# Editing a nanobody against a bacterial TIR domain protein

The starting design is a nanobody modelled against a bacterial Toll/interleukin-1 receptor (TIR) domain-containing protein. All structures and binding changes here are computer predictions of how the two proteins meet, with nothing measured.

Target: MTYAAFISHATEDKDDLVRPLADILQRLGHTIWYDEFQLRVGDSLRRSIDKGLASSQFGIVVLSPSFFAKQWPQYELDGLVAKEIAGGKVILPLWHKISKDEVLAYSPTLADKVALNTASYSIDELGAALSNVLKGT

Starting nanobody: DVQLVESGGGVVQPGGSLRLSCVASGYSIEDLFMGWYRQAPGKEREKVAHIFFFWYTQYADSAKGRFTISRDESKNTVYLQMNSLRPEDTAAYYCRAQPLIKPEPYWGQGTLVTVSS

Residues are numbered sequentially along each chain, not by an antibody scheme. The nanobody's CDR2 loop lays Phe53, Trp55 and Tyr56 on a largely hydrophobic target surface that includes Phe58, Val90, Leu92, Ala115 and Leu116. Its Phe33, in CDR1, rests on the target's helical Asn132 and Val133, while CDR3 reaches Tyr121, Glu125 and Asn132. Each variant is made from the running best and compared with it, and every edit is to the nanobody.

1. What does Phe33Met/Pro103Asp do to the starting design? Predicted binding is stronger, and this becomes the running best. The flexible Met33 keeps the target's Asn132 and trades Val133 for Thr137. In CDR3, Pro103 had no steady contact, whereas Asp103 forms a salt bridge with the target's Lys135. The nanobody also gains hydrogen bonds from Asp31 to Tyr121 and from the Lys102 backbone to Asn132, while its Trp55 exchanges Leu92 for Ala115. Either edit could be responsible.

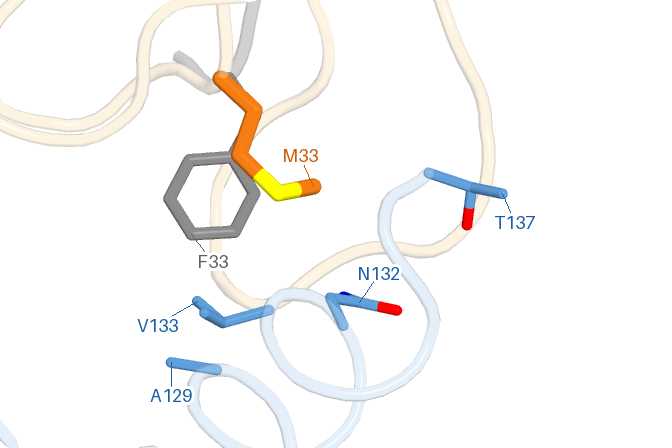
Phe33Met beside target Ala129, Asn132, Val133 and Thr137, with the old side chain gray, the new one orange and target residues blue. These views use one predicted model apiece and draw its polar contacts as dashes; the text counts only contacts that most of the models share.

2. How does Trp55Arg/Tyr56Trp fare? It is expected to be a much weaker binder. Trp55 lay against the target's Val90, Pro93 and Lys113 through Ala115, hydrogen-bonding to the backbone there, and Tyr56 covered Phe58 and Val90. The variant has no reliable placement. A charge on this greasy surface, a bulkier neighbouring ring, or both may be at fault.

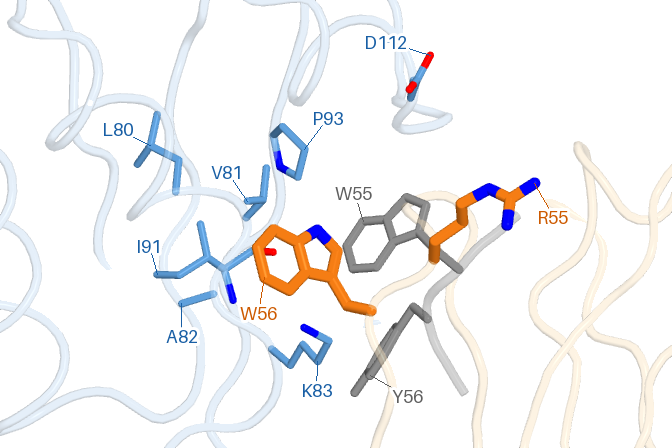
Trp55Arg/Tyr56Trp with target Leu80 through Lys83, Ile91, Pro93 and Asp112.

3. What follows from Gln98Asn in CDR3? This edit is predicted to weaken binding greatly. Gln98 only grazed the target's Asn132 and Thr137, yet shortening it by one carbon leaves the complex without a dependable model. Such light contacts do not explain the loss, though the glutamine might help shape its loop.

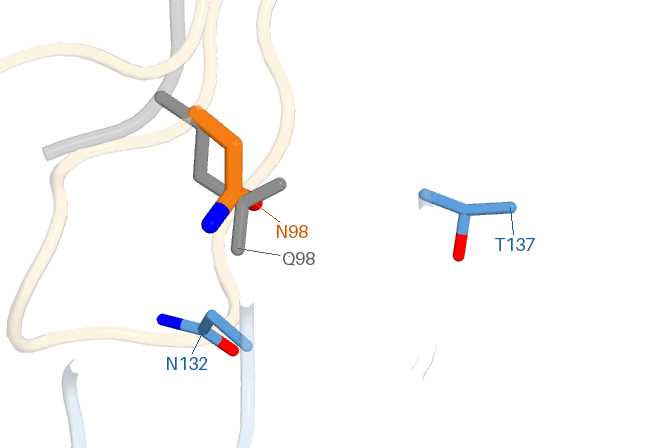
Gln98Asn near target Asn132 and Thr137.

4. And Phe53Tyr/Leu100Ile? Predicted binding is far weaker. Phe53 sat among the target's Ala115, Leu116 and Val133, and the Leu100 backbone in CDR3 hydrogen-bonded to Asn132. The new arrangement is uncertain. A hydroxyl may be unwelcome among nonpolar side chains, or isoleucine's branch near the backbone may disturb the loop.

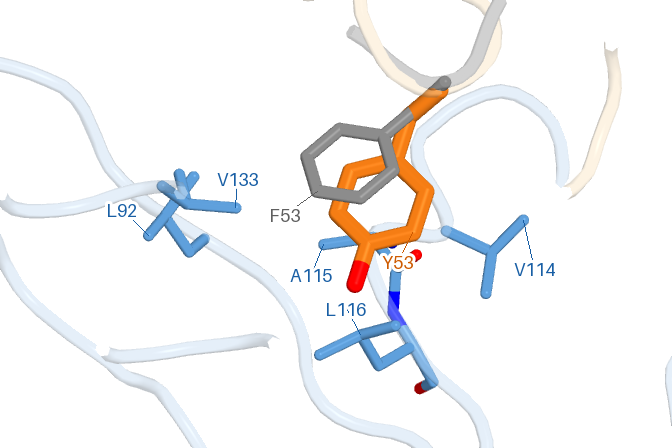
Phe53Tyr, laid onto the earlier design's pose, with target Leu92, Ala115, Leu116 and Val133.

5. What comes of Phe52Ile in CDR2? It is predicted to strengthen binding and is carried forward. Phe52 pressed against the target's Val133, which Ile52 only brushes. Less contact does not itself explain a gain, but the smaller hydrophobic side chain may let its neighbours settle better.

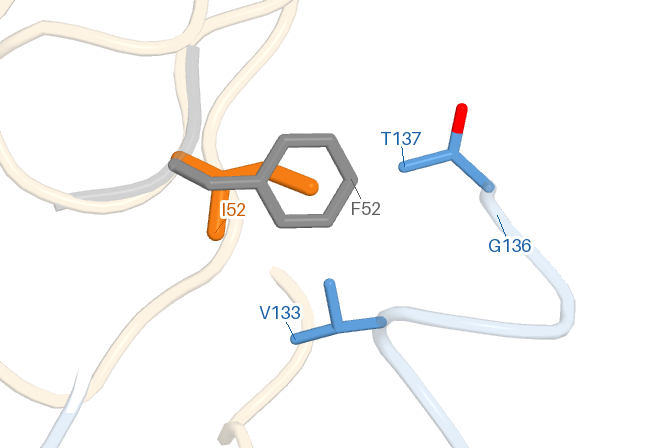
Phe52Ile with target Val133, Gly136 and Thr137.

6. How does Ile101Phe/Asp103Trp compare? The variant is expected to be a far weaker binder. Ile101 nestled against the target's Tyr121 and Glu125, and Asp103 paired with Lys135. With two aromatic rings in their place, no trustworthy binding mode emerges. The charge pair is no longer possible, and the added bulk may crowd CDR3 against the helix.

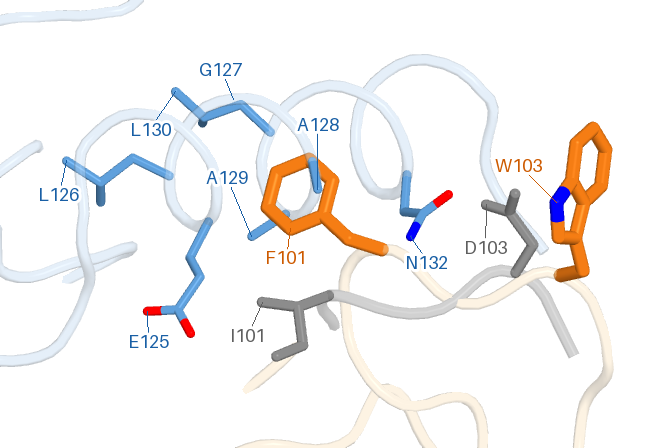
Ile101Phe/Asp103Trp, laid onto the earlier design's pose, along target Glu125 through Leu130 and Asn132.

7. With Ile52 in place, what does Met33Phe/Asp103Pro do? Restoring these starting residues is predicted to weaken binding sharply. Phe33 keeps methionine's contacts with the target's Asn132 and Val133 and adds Thr137, but Pro103 merely skims Asn132 and cannot pair with Lys135. In CDR2, Phe54 loses the target's Asp112, and Trp55 loses its packing against Val114 and Ala115. This supports the Met33 and Asp103 pair without separating their roles.

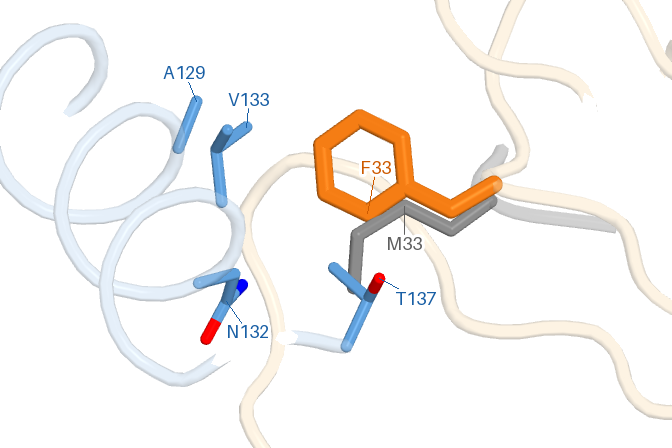
Met33Phe with target Ala129, Asn132, Val133 and Thr137.

8. What is the effect of His50Gln/Phe53Val/Arg96Lys? Predicted binding becomes much weaker. In CDR2, Gln50 hydrogen-bonds to the backbone of the target's Thr137 but lacks histidine's packing, while Lys96 in CDR3 touches that residue as lightly as arginine did. Val53 keeps Val133 and gains Leu92 but gives up Ala115 and Leu116. The nanobody's Phe54 moves onto those two from Asp112, and Trp55 loses Val90 and its hydrogen bond to Val114. Valine may be too small to hold the loop in place, although it is not tested alone.

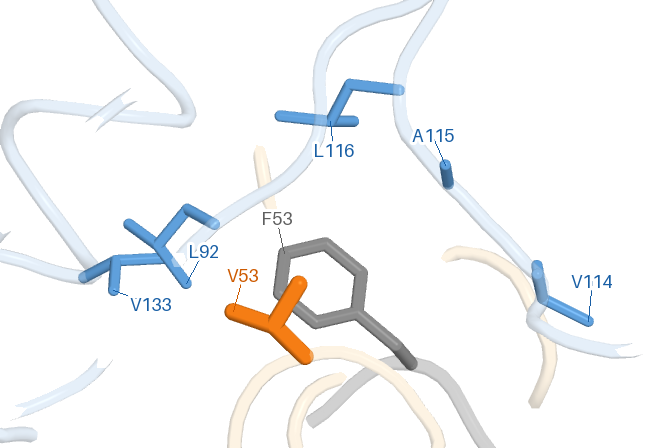
Phe53Val with target Leu92, Ala115, Leu116 and Val133.

9. Where does Tyr56Arg/Gln98Arg/Ile101Val lead? It gives what is expected to be a much weaker binder. The old residues touched the target at Phe58 and Val90, lightly at Asn132, and at Tyr121 and Glu125, respectively. No new contacts can be assigned with confidence. Arginine seems a poor partner for the nonpolar pair and valine has less reach than isoleucine, but any of the edits could matter.

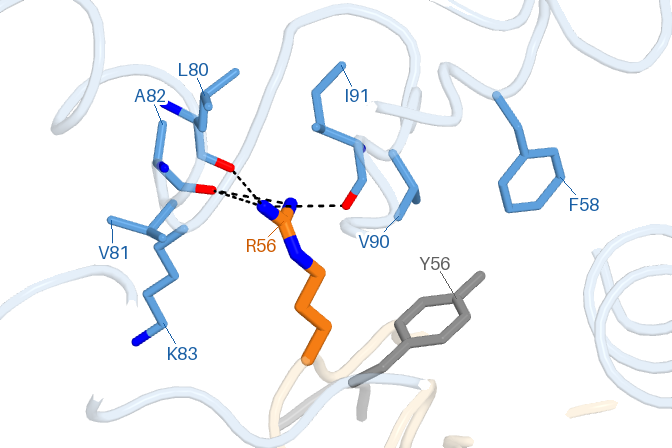
Tyr56Arg with target Phe58, Leu80 through Lys83, Val90 and Ile91.

10. What about Tyr56Asn/Leu100Pro? Binding is predicted to be far weaker, and the nanobody's position becomes unclear. Asparagine is small and polar where Tyr56 offered a ring to the target's Phe58 and Val90. Leu100 leaned on Ala129 and made a backbone hydrogen bond to Asn132. Proline has no backbone NH and restricts the loop's shape, which could upset that fit.

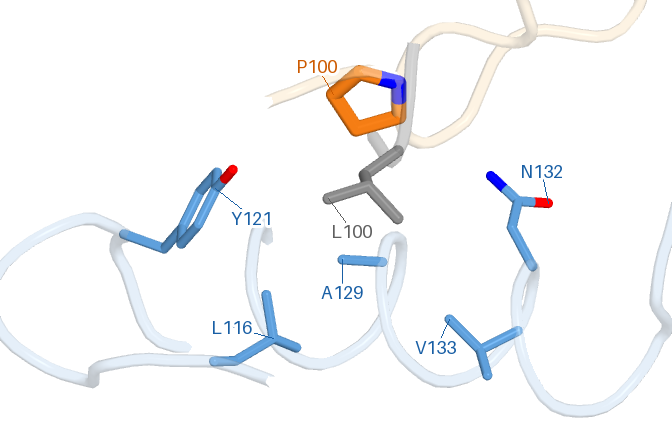
Leu100Pro, laid onto the earlier design's pose, near target Ala129, Asn132 and Val133.

11. How does Ser28Thr/Ile29Leu/Gln58Lys turn out? It is expected to be a stronger binder and becomes the running best. Neither CDR1 positions 28 and 29 nor CDR2 position 58 holds a steady target contact, before or after. The salt bridge from Asp103 to the target's Lys135 is actually lost, so it appears dispensable here. The contacts leave the gain unexplained, and an indirect effect on loop shape is only a possibility.

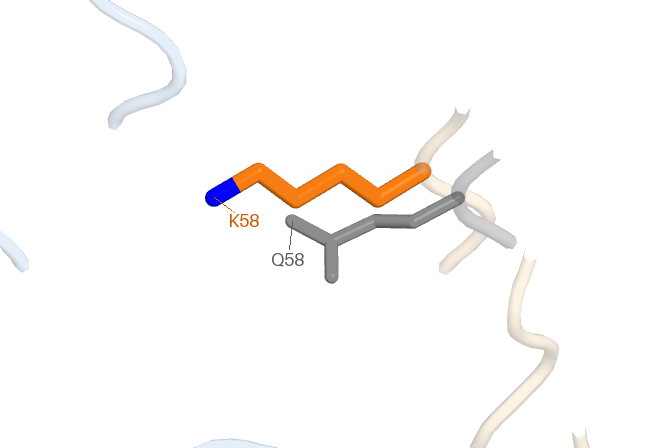
Gln58Lys, with no target residue close enough to be drawn.

12. What happens with Arg96Lys/Ile101Arg? The pair is predicted to weaken binding severely. Arg96 had only a glancing contact with the target's Thr137, while Ile101 fitted against Tyr121 and Glu125. Arginine could in principle pair with that glutamate, but no credible complex appears. Position 101 may need a compact hydrophobic shape, though Lys96 could also contribute.

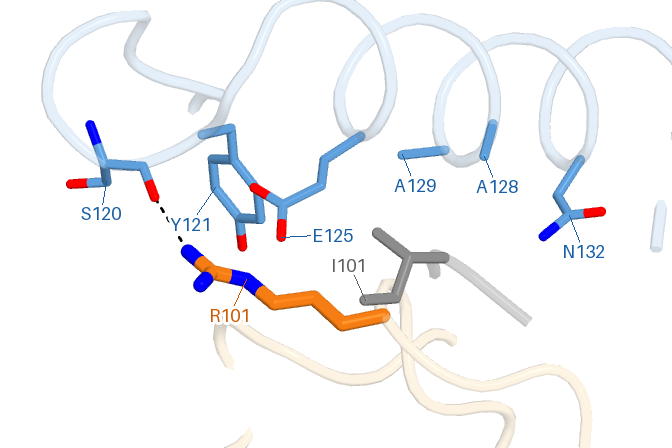
Ile101Arg with target Tyr121, Glu125, Ala128, Ala129 and Asn132.

13. What does Tyr56Ile do by itself? Predicted binding is much weaker. Ile56 keeps the target's Val90 but loses Phe58, and the neighbouring Trp55 loses Ala115. Hydrophobicity alone seems insufficient: tyrosine's flat ring probably has the shape and reach to span both partners, in keeping with the earlier replacements here.

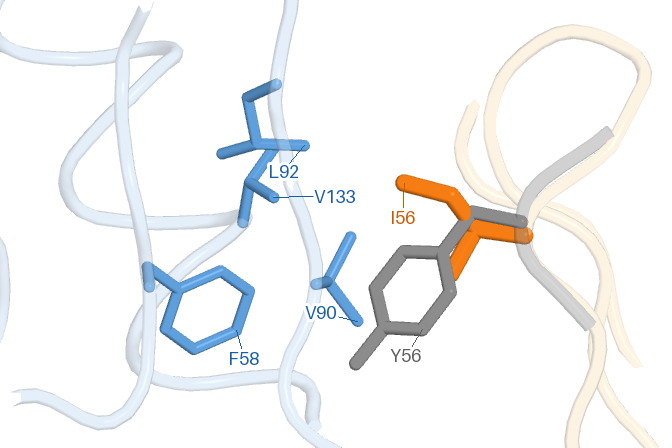
Tyr56Ile with target Phe58, Val90, Leu92 and Val133.

14. And Met33Tyr by itself? This variant is expected to be a far weaker binder. Met33 lay across the target's Asn132, Val133 and Thr137. Tyr33 keeps only Thr137, adding a hydrogen bond to its backbone, and Trp55 loses the target's Leu92. Together with the phenylalanine variants, this suggests that a flexible chain fits here better than a rigid ring.

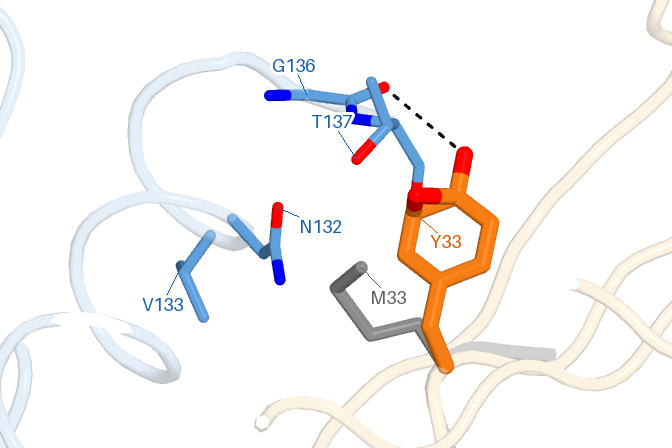
Met33Tyr with target Asn132, Val133, Gly136 and Thr137.

15. What results from Phe53Met/Leu100Asn/Asp103Asn? Predicted binding is far weaker, with no well-defined complex. Phe53 was surrounded by the target's Leu92, Ala115, Leu116 and Val133, and Leu100 met Ala129 and Asn132. Asp103 was only faintly in touch with Asn132 and Lys135. Losing the ring at 53 or the nonpolar side chain at 100 looks the likelier cause, but neither is isolated.

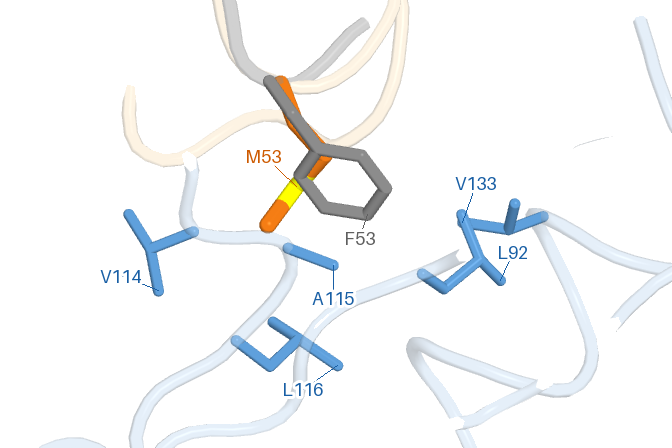
Phe53Met, laid onto the earlier design's pose, with target Leu92, Ala115, Leu116 and Val133.

The best design overall is variant 11, carrying Ser28Thr/Ile29Leu/Phe33Met/Phe52Ile/Gln58Lys/Pro103Asp. Its interface is modelled with confidence, and its predicted binding is much stronger than the starting design's.

Its sequence: DVQLVESGGGVVQPGGSLRLSCVASGYTLEDLMMGWYRQAPGKEREKVAHIIFFWYTKYADSAKGRFTISRDESKNTVYLQMNSLRPEDTAAYYCRAQPLIKDEPYWGQGTLVTVSS

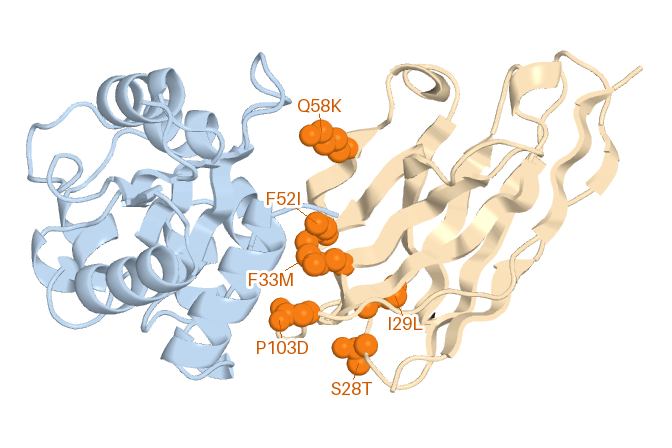
The whole final complex, with the target pale blue, the nanobody pale orange and the side chains that differ from the start as orange spheres.

For this target, the predictions favor an aromatic CDR2 on the hydrophobic surface. That means Phe53 among the target's Leu92, Ala115, Leu116 and Val133, Trp55 across Val90, Pro93 and the loop around Val114, and Tyr56 on Phe58 and Val90. Beside the target's Asn132 and Val133, they favor flexible methionine at 33 and isoleucine over phenylalanine at 52.

In CDR3, they favor keeping Gln98, with aliphatic Leu100 against the target's Ala129 and Ile101 against Tyr121 and Glu125. Hydrogen bonds complete the modelled interface: Asp31 to Tyr121, the backbones of Leu100 and Lys102 to Asn132, and His50 with framework Tyr37 and Lys47 to Thr137. Asp103 stays, though its salt bridge appears optional.

The clearest things to avoid are tyrosine at 33, isoleucine at 56 and asparagine at 98, each unfavorable alone. The predictions also disfavor replacing the hydrophobic residues at 53, 55, 100 and 101, even with similar ones, although that evidence comes only from combined edits.